Nanobody design against a DUF3310 domain-containing protein

A glutamate on a helix of the target, a DUF3310 domain-containing protein, sits among nonpolar and positively charged neighbours beneath the starting nanobody's CDR3 loop. All structures and effects on binding described here come from computation, not experiment.

Target sequence: MTQHNDIVNHPAHYTSCKSGIECIEIAELLPFCLGNCYKYLHRAGLKGDKLTDLKKSLWYARRAYLNDEKLPEKARVRILEVATHQDSQKRDILTQLAQKPIGAFYIYLKSYVSKYEHQ

Starting nanobody: QVQLQESGGGLVQAGGSLRLSCAASGSISSSKFMGWYRQAPGKEREFVATIVSYGITLYADSVKGRFTISRDNAKNTVYLQMNSLKPEDTAVYYCAVSALLSRMYGGDAEYWGQGTQVTVSS

Structure prediction before any mutation:
């Protein structure tokens, strides 16, 4: 009963965070492209192919920059809180998303994805 | 239970510097946020800065670039280096601790110090 409710309403790949903050609680505060960028960064390594998720997040980061999307202060605070509960790699990525201008974040993420792919 | 003791407040001329310290007694997990708030007479308490680990900090826009927060985890002590001080920085400065960044940022910290007065003369 509890696991089935969690599968539908709180699937593990969007709720598995020690902070207690679900992916949707951050994504719903964000404009469309930033929200999808965050979703795929959160999901990477939890469901499906990690490289594919990283590439999707990178694609949305570029679109967020091109659309001049803005990161709301409430979302920034929640992203930083989630970041403090992650391993060092995801923590660094999420911290940069929260604190860098989107163009600088895109350049950072592009470099990270390229390095990960050549592993 | 955690008790917080601030120090380093005082009177300084505009443009000057002060360094505040806050020592925590008792056990504080490295995952807890330590930070600073301030309250000027007749105003609401205002978030200043917080730190949870060596690489993650958050600053209020009004102090960004002038104030630096740091933490010595071995001593359970947080520091606030305040440079380029302005009369508007005059306030009682409170040390705070919270398990959640949202509570620290939102003014609902778990533990508070007694405060230390900072006065910046023009």
């Amino acid at each position: 009963m509890t696991q089935h409710n969690d599968i539908v309403n709180h699937p593990a790949h969007y709720t598995s965070c020690k902070s207690g903050i679900e992916c949707i609680e951050i994504a719903e505060l964000l404009p469309f492209c930033l929200g999808n960028c965050y979703k795929y960064l959160h999901r990477a390594g939890l469901k499906g192919d990690k490289l594919t998720d990283l590439k999707k997040s990178l694609w949305y980061a570029r679109r967020a920059y091109l659309n001049d999307e803005k990161l709301p202060e409430k979302a920034r605070v929640r992203i930083l809180e989630v970041a403090t509960h992650q391993d060092s790699q995801k923590r660094d990525i999420l911290t940069q998303l929260a604190q860098k201008p989107i163009g600088a974040f895109y350049i950072y993420l592009k470099s990270y994805v390229s390095k990960y792919e050549h592993q | 239970q955690v008790q917080l003791q601030e120090s380093g407040g005082g009177l300084v001329q505009a443009g000057g510097s002060l360094r505040l310290s806050c020592a925590a007694s008792g056990s504080i997990s490295s995952s807890k946020f330590m930070g600073w708030y301030r309250q000027a007479p007749g105003k609401e308490r205002e978030f200043v800065a917080t730190i949870v680990s060596y690489g993650i900090t958050l600053y209020a826009d009004s102090v960004k670039g002038r104030f630096t927060i740091s933490r010595d985890n071995a001593k359970n002590t947080v520091y606030l280096q305040m440079n380029s001080l302005k009369p508007e920085d005059t306030a009682v400065y409170y040390c705070a601790v919270s398990a959640l960044l949202s509570r620290m940022y939102g003014g609902d910290a778990e533990y508070w110090g007694q405060g230390t007065q900072v006065t910046v003369s023009s």

Numbering is sequential along each chain, without an antibody scheme. That glutamate is Glu81, and its helical site also includes the target's Glu73, Arg76, Val77, Arg78, Leu80, Thr84, Arg91 and Gln99. Replacements are always in the binder, and the contact partners named belong to the target. Each candidate is built from, and compared with, the best design so far, the incumbent.

Candidate 1. What follows from Val52→Met and Ser53→Pro in CDR2, with Leu100→Ser in CDR3? Val52 and Ser53 have no stable contacts, while Leu100 rests against Glu81. Result: The candidate scores far above the start and becomes the incumbent. Met52 lies against Leu80 and Thr84, Pro53 grazes Thr84, and Ser100 only brushes Glu81. The binder's Leu58 gains contact with Leu80, while its Phe33 leaves Thr84. Methionine's longer, flexible chain probably helps cover nonpolar surface, though no replacement is tested alone.

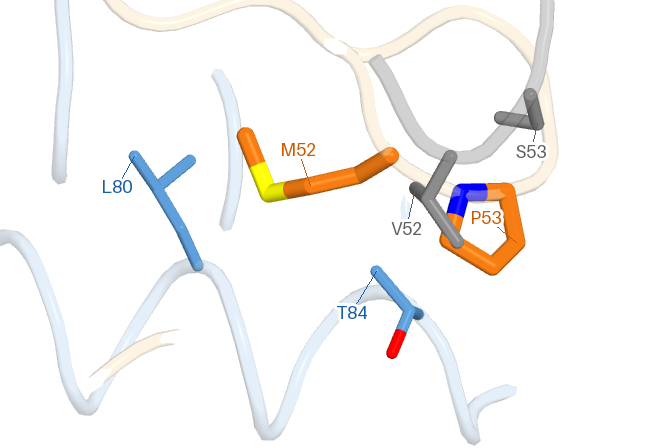
Val52→Met and Ser53→Pro near Leu80 and Thr84, with old side chains gray, new ones orange and target residues blue. These views use one predicted model apiece and draw its polar contacts as dashes; the text goes by what most predictions agree on, which may be fewer bonds.

Candidate 2. How do Tyr54→Asp, Thr57→Tyr and Leu101→His fare? In CDR2, Tyr54 leans on Arg91 and Thr57's backbone hydrogen-bonds to Gln99. Leu101 covers Val77, Leu80 and Glu81, its backbone also bonding to Glu81. Result: Predicted binding is far worse, with no reliable placement on the target. Polar histidine may suit the Val77–Leu80 patch poorly, but three contacts are disturbed at once.

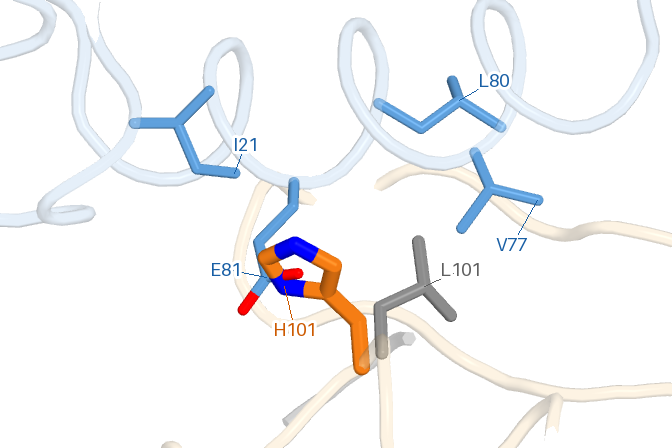
Leu101→His, overlaid on the incumbent's pose, near Val77, Leu80 and Glu81.

Candidate 3. What about two acids in CDR2, Gly55→Asp and Leu58→Asp? Gly55 has no lasting partner, and Leu58 touches Leu80. Result: This pair ranks higher and is carried forward. Asp58 forms a salt bridge with Arg76, while Asp55 finds no partner. The binder's Phe33 now meets Glu81, and its Tyr105 loses a hydrogen bond and packing with Glu73. Pairing opposite charges is the likeliest source of the gain.

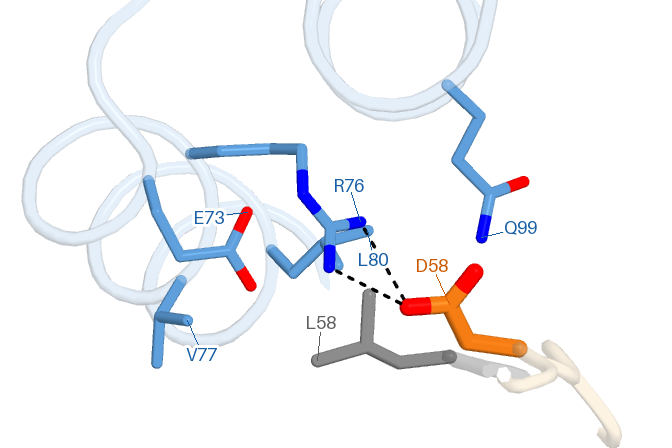
Leu58→Asp near Glu73, Arg76, Leu80 and Gln99.

Candidate 4. What do Phe33→Ile, Asp58→Tyr and Ala99→Leu do? Phe33, in CDR1, rests on Glu81, Asp58 pairs with Arg76, and Ala99, in CDR3, skims Glu81. Result: They are predicted to weaken binding. Tyr58 hydrogen-bonds to Glu73 and spreads over Arg76, Val77 and Leu80, but Ile33 and Leu99 hold no contacts. The binder's Ser102 gains a hydrogen bond to Glu81, and its Pro53 leaves Thr84. Broader packing apparently cannot offset losses that include the salt bridge and Phe33's ring.

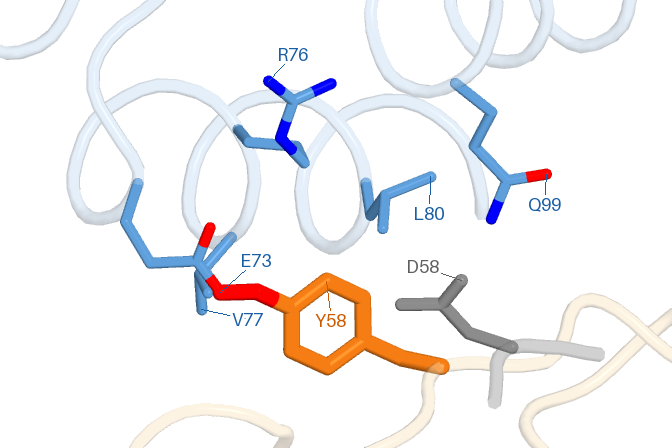
Asp58→Tyr near Glu73, Arg76, Val77 and Leu80.

Candidate 5. Where do Tyr54→Ser and Tyr105→Leu lead? Tyr54 lies against Arg91, and Tyr105, in CDR3, against Val77. Result: The design ranks far lower, and its position on the target becomes uncertain. Aromatic rings offer broad faces to arginine and to nonpolar groups, so losing either could matter.

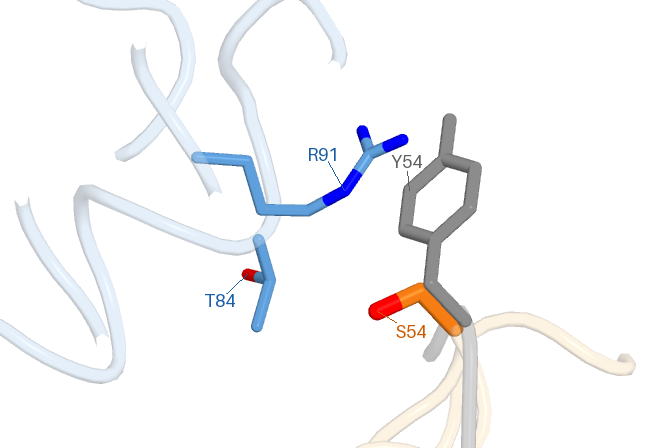
Tyr54→Ser, overlaid on the incumbent's pose, near Thr84 and Arg91.

Candidate 6. How do Thr57→Ser, Ser100→Tyr and Leu101→Ile compare? Thr57's backbone bonds to Gln99, Ser100 brushes Glu81, and Leu101 spans Val77, Leu80 and Glu81. Result: The candidate is far inferior by the score and has no dependable pose. Isoleucine stays nonpolar but branches nearer the backbone, so shape may matter, or Tyr100 may crowd the loop.

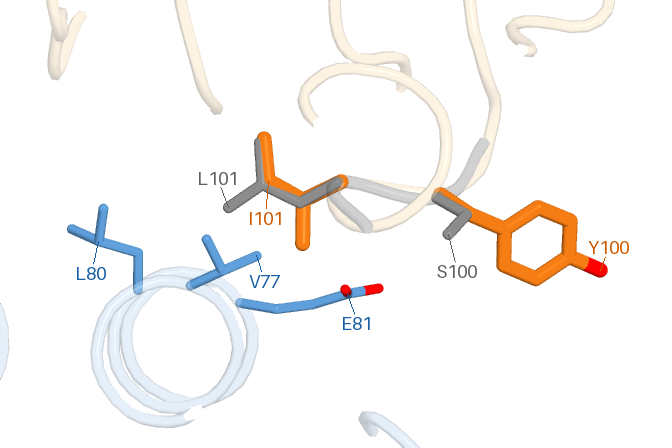
Leu101→Ile and Ser100→Tyr, overlaid on the incumbent's pose, near Val77, Leu80 and Glu81.

Candidate 7. What happens with Met52→Leu, Ser102→Tyr and Tyr105→Leu? Met52 contacts Leu80 and Thr84, Ser102 grazes Val77 and Glu81, and Tyr105 meets Val77. Result: It scores far below the incumbent, without a trustworthy complex. Shorter reach at 52, bulk at 102 and the missing ring at 105 are all possible causes.

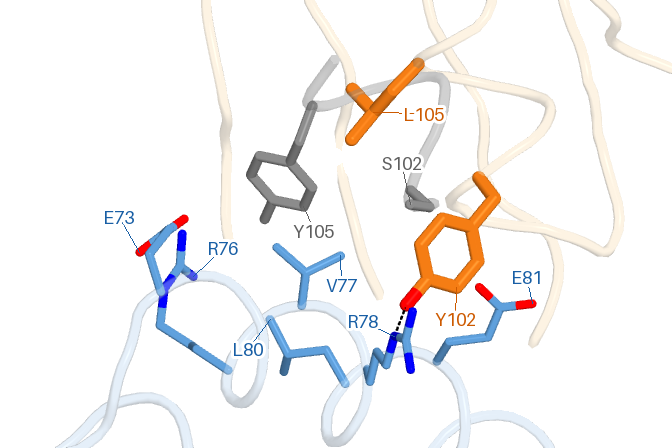
Ser102→Tyr and Tyr105→Leu near Val77, Arg78 and Glu81.

Candidate 8. What is the effect of Ser100→Arg and Leu101→Asn? Ser100 lightly touches Glu81, and Leu101 covers Val77, Leu80 and Glu81. Result: The nanobody is predicted to bind far worse, and no clear pose emerges. Arginine could in principle pair with Glu81, but asparagine probably makes a poor cover for the nonpolar patch.

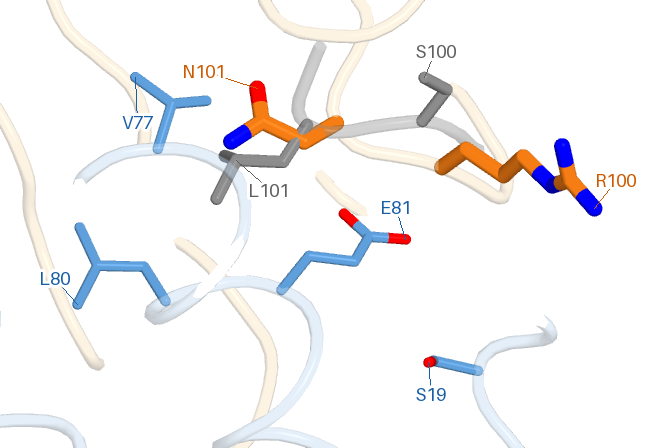
Leu101→Asn and Ser100→Arg near Val77, Leu80 and Glu81.

Candidate 9. How does the site take Tyr54→Gln, Thr57→Asp and Leu101→Lys? The outgoing residues meet Arg91, Gln99 and the Val77–Leu80–Glu81 patch, respectively. Result: The variant ranks far lower and cannot be placed reliably. Burying lysine's charge against nonpolar residues would be costly, and Tyr54's ring is gone too.

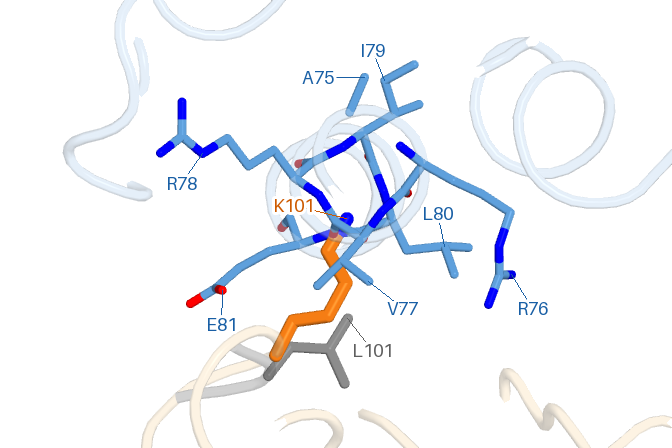
Leu101→Lys, overlaid on the incumbent's pose, near Val77, Leu80 and Glu81.

Candidate 10. What comes of Tyr54→Asp with Leu101→Tyr? Tyr54 leans on Arg91, while Leu101 sits over Val77, Leu80 and Glu81. Result: The pair scores far below the incumbent, leaving the binding geometry unresolved. Tyrosine may be too large for leucine's place, and an acid offered to Arg91 does not rescue the design.

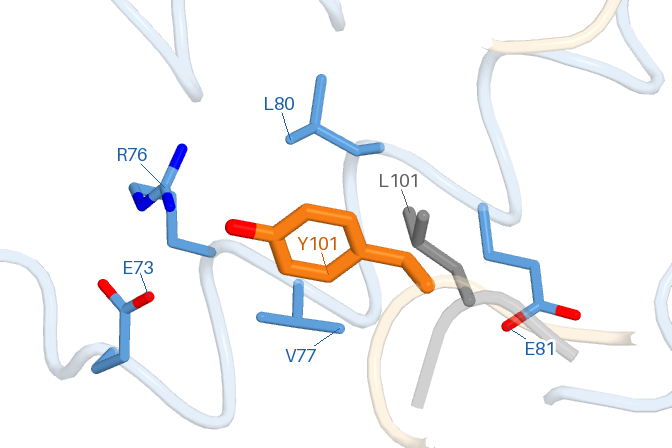
Leu101→Tyr, overlaid on the incumbent's pose, near Val77, Leu80 and Glu81.

Candidate 11. How does CDR3 respond to Ser100→Arg, Ser102→Leu and Tyr105→His? Both serines skim Glu81, and Ser102 and Tyr105 touch Val77. Result: Predicted binding weakens greatly, with no credible pose. As in candidate 7, position 102 grows considerably while Tyr105 is lost, so these possible causes remain entangled.

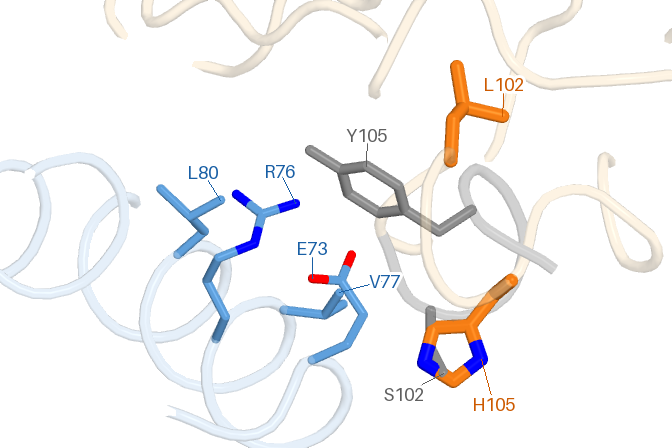
Tyr105→His and Ser102→Leu, overlaid on the incumbent's pose, near Glu73, Arg76 and Val77.

Candidate 12. What do Ser102→Val, Met104→Leu and Ala109→Pro bring to CDR3? Ser102 grazes Val77 and Glu81, and the other two have no stable contacts. Result: The design is superior by the score and becomes the incumbent. Val102 nestles against Arg78, its backbone hydrogen-bonding to Glu81, and the binder's Asp58 adds a hydrogen bond to Gln99. Compact valine plausibly suits arginine's hydrocarbon stem. Leu104 and Pro109 find no partners but could influence loop shape.

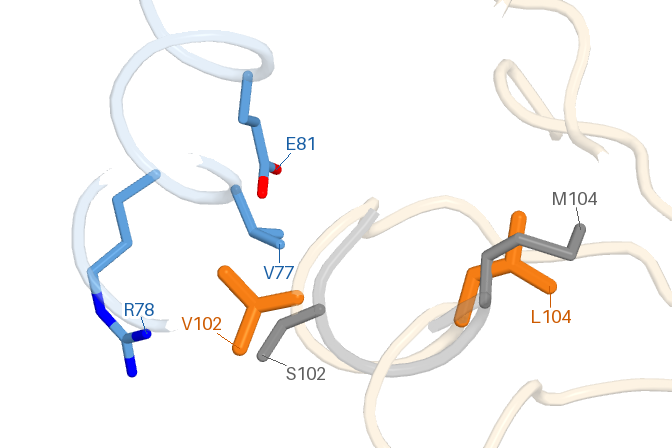
Ser102→Val and Met104→Leu with Val77, Arg78 and Glu81.

Candidate 13. What about the polar replacements Phe33→Asn, Pro53→Thr and Ala99→His? Phe33 now touches Glu81 and Thr84, Pro53 rests on Thr84, and Ala99 brushes Glu81. Result: Together they rank far lower and yield no convincing complex. The loss of nonpolar cover around Thr84, or of proline's rigidity, may be responsible.

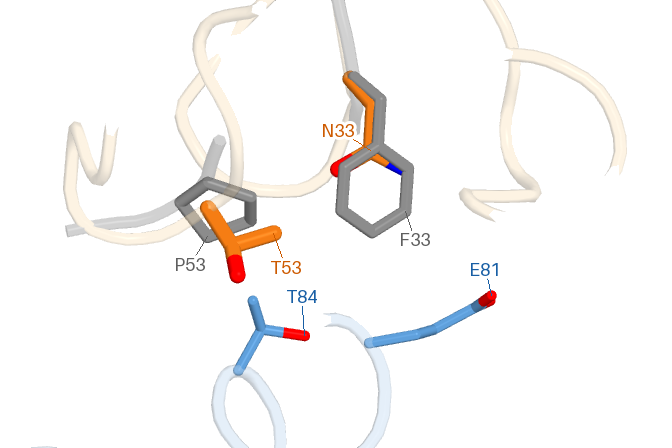
Phe33→Asn and Pro53→Thr, overlaid on the incumbent's pose, near Glu81 and Thr84.

Candidate 14. How do the reversions Asp58→Leu, Val102→Ser and Pro109→Ala perform? Asp58 engages Arg76 and Gln99, Val102 meets Arg78 and Glu81, and Pro109 has no partner. Result: The candidate is predicted to bind worse. Leu58 returns to Leu80, Ser102 keeps the backbone bond to Glu81, and the binder's Tyr105 regains Glu73. These contacts seem worth less than the lost ones with Arg76, Arg78 and Gln99.

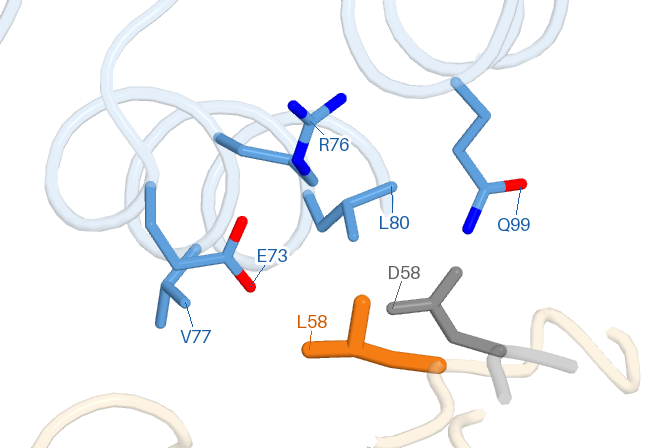
Asp58→Leu near Arg76, Leu80 and Gln99.

Candidate 15. What follows from Tyr54→Ser, Thr57→Ala and Ser100→Leu? Tyr54 contacts Arg91, Thr57's backbone bonds to Gln99, and Ser100 skims Glu81. Result: This set scores far below the incumbent, with no reliable placement. Leu100 is compatible with the starting pose, and alanine could keep a backbone bond, so suspicion falls mainly on losing Tyr54.

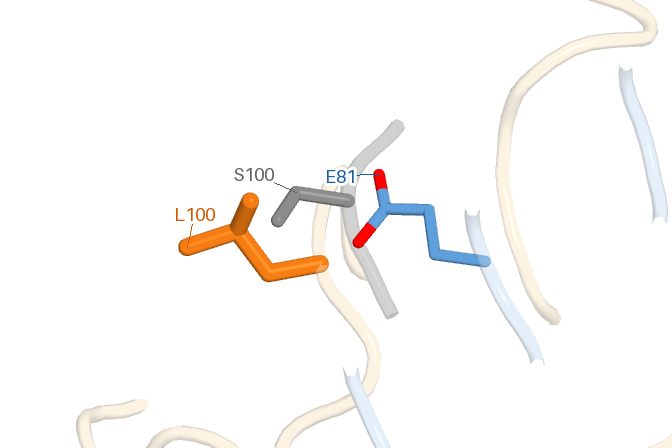
Ser100→Leu, overlaid on the incumbent's pose, near Glu81.

The best design is candidate 12, which ranks far above the start and has a confidently predicted interface. It carries Val52→Met, Ser53→Pro, Gly55→Asp, Leu58→Asp, Leu100→Ser, Ser102→Val, Met104→Leu and Ala109→Pro.

Final nanobody: QVQLQESGGGLVQAGGSLRLSCAASGSISSSKFMGWYRQAPGKEREFVATIMPYDITDYADSVKGRFTISRDNAKNTVYLQMNSLKPEDTAVYYCAVSASLVRLYGGDPEYWGQGTQVTVSS

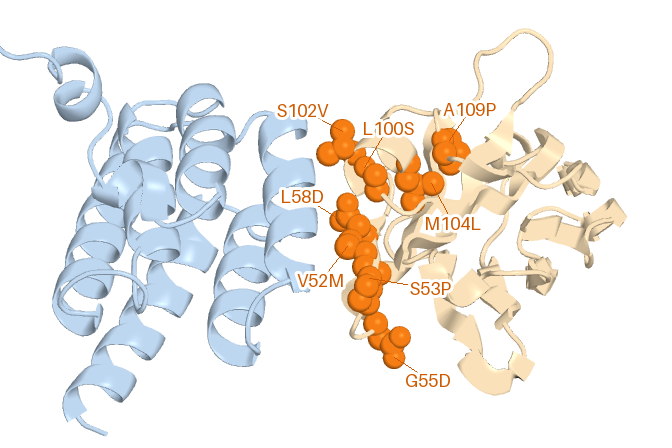
The whole final complex, with the target pale blue, the binder pale orange and side chains that differ from the start as orange spheres.

For this target, the predictions favor nonpolar cover bordered by polar contacts. In CDR3, that means Leu101 over the target's Val77 and Leu80, compact Val102 against Arg78, backbone hydrogen bonds from both to Glu81, and Tyr105 on Val77. Phe33, Met52 and Pro53 gather around the target's Thr84, and Tyr54 and Ile56 meet its Arg91. An acid at binder position 58 pairs with Arg76 and joins Thr57's backbone in bonding to Gln99.

The predictions disfavor replacing Leu101, Tyr54, Tyr105 or Phe33, giving up the acid at 58, and putting large side chains at 100 or 102. Because every candidate combines replacements, these preferences are inferences from recurring patterns.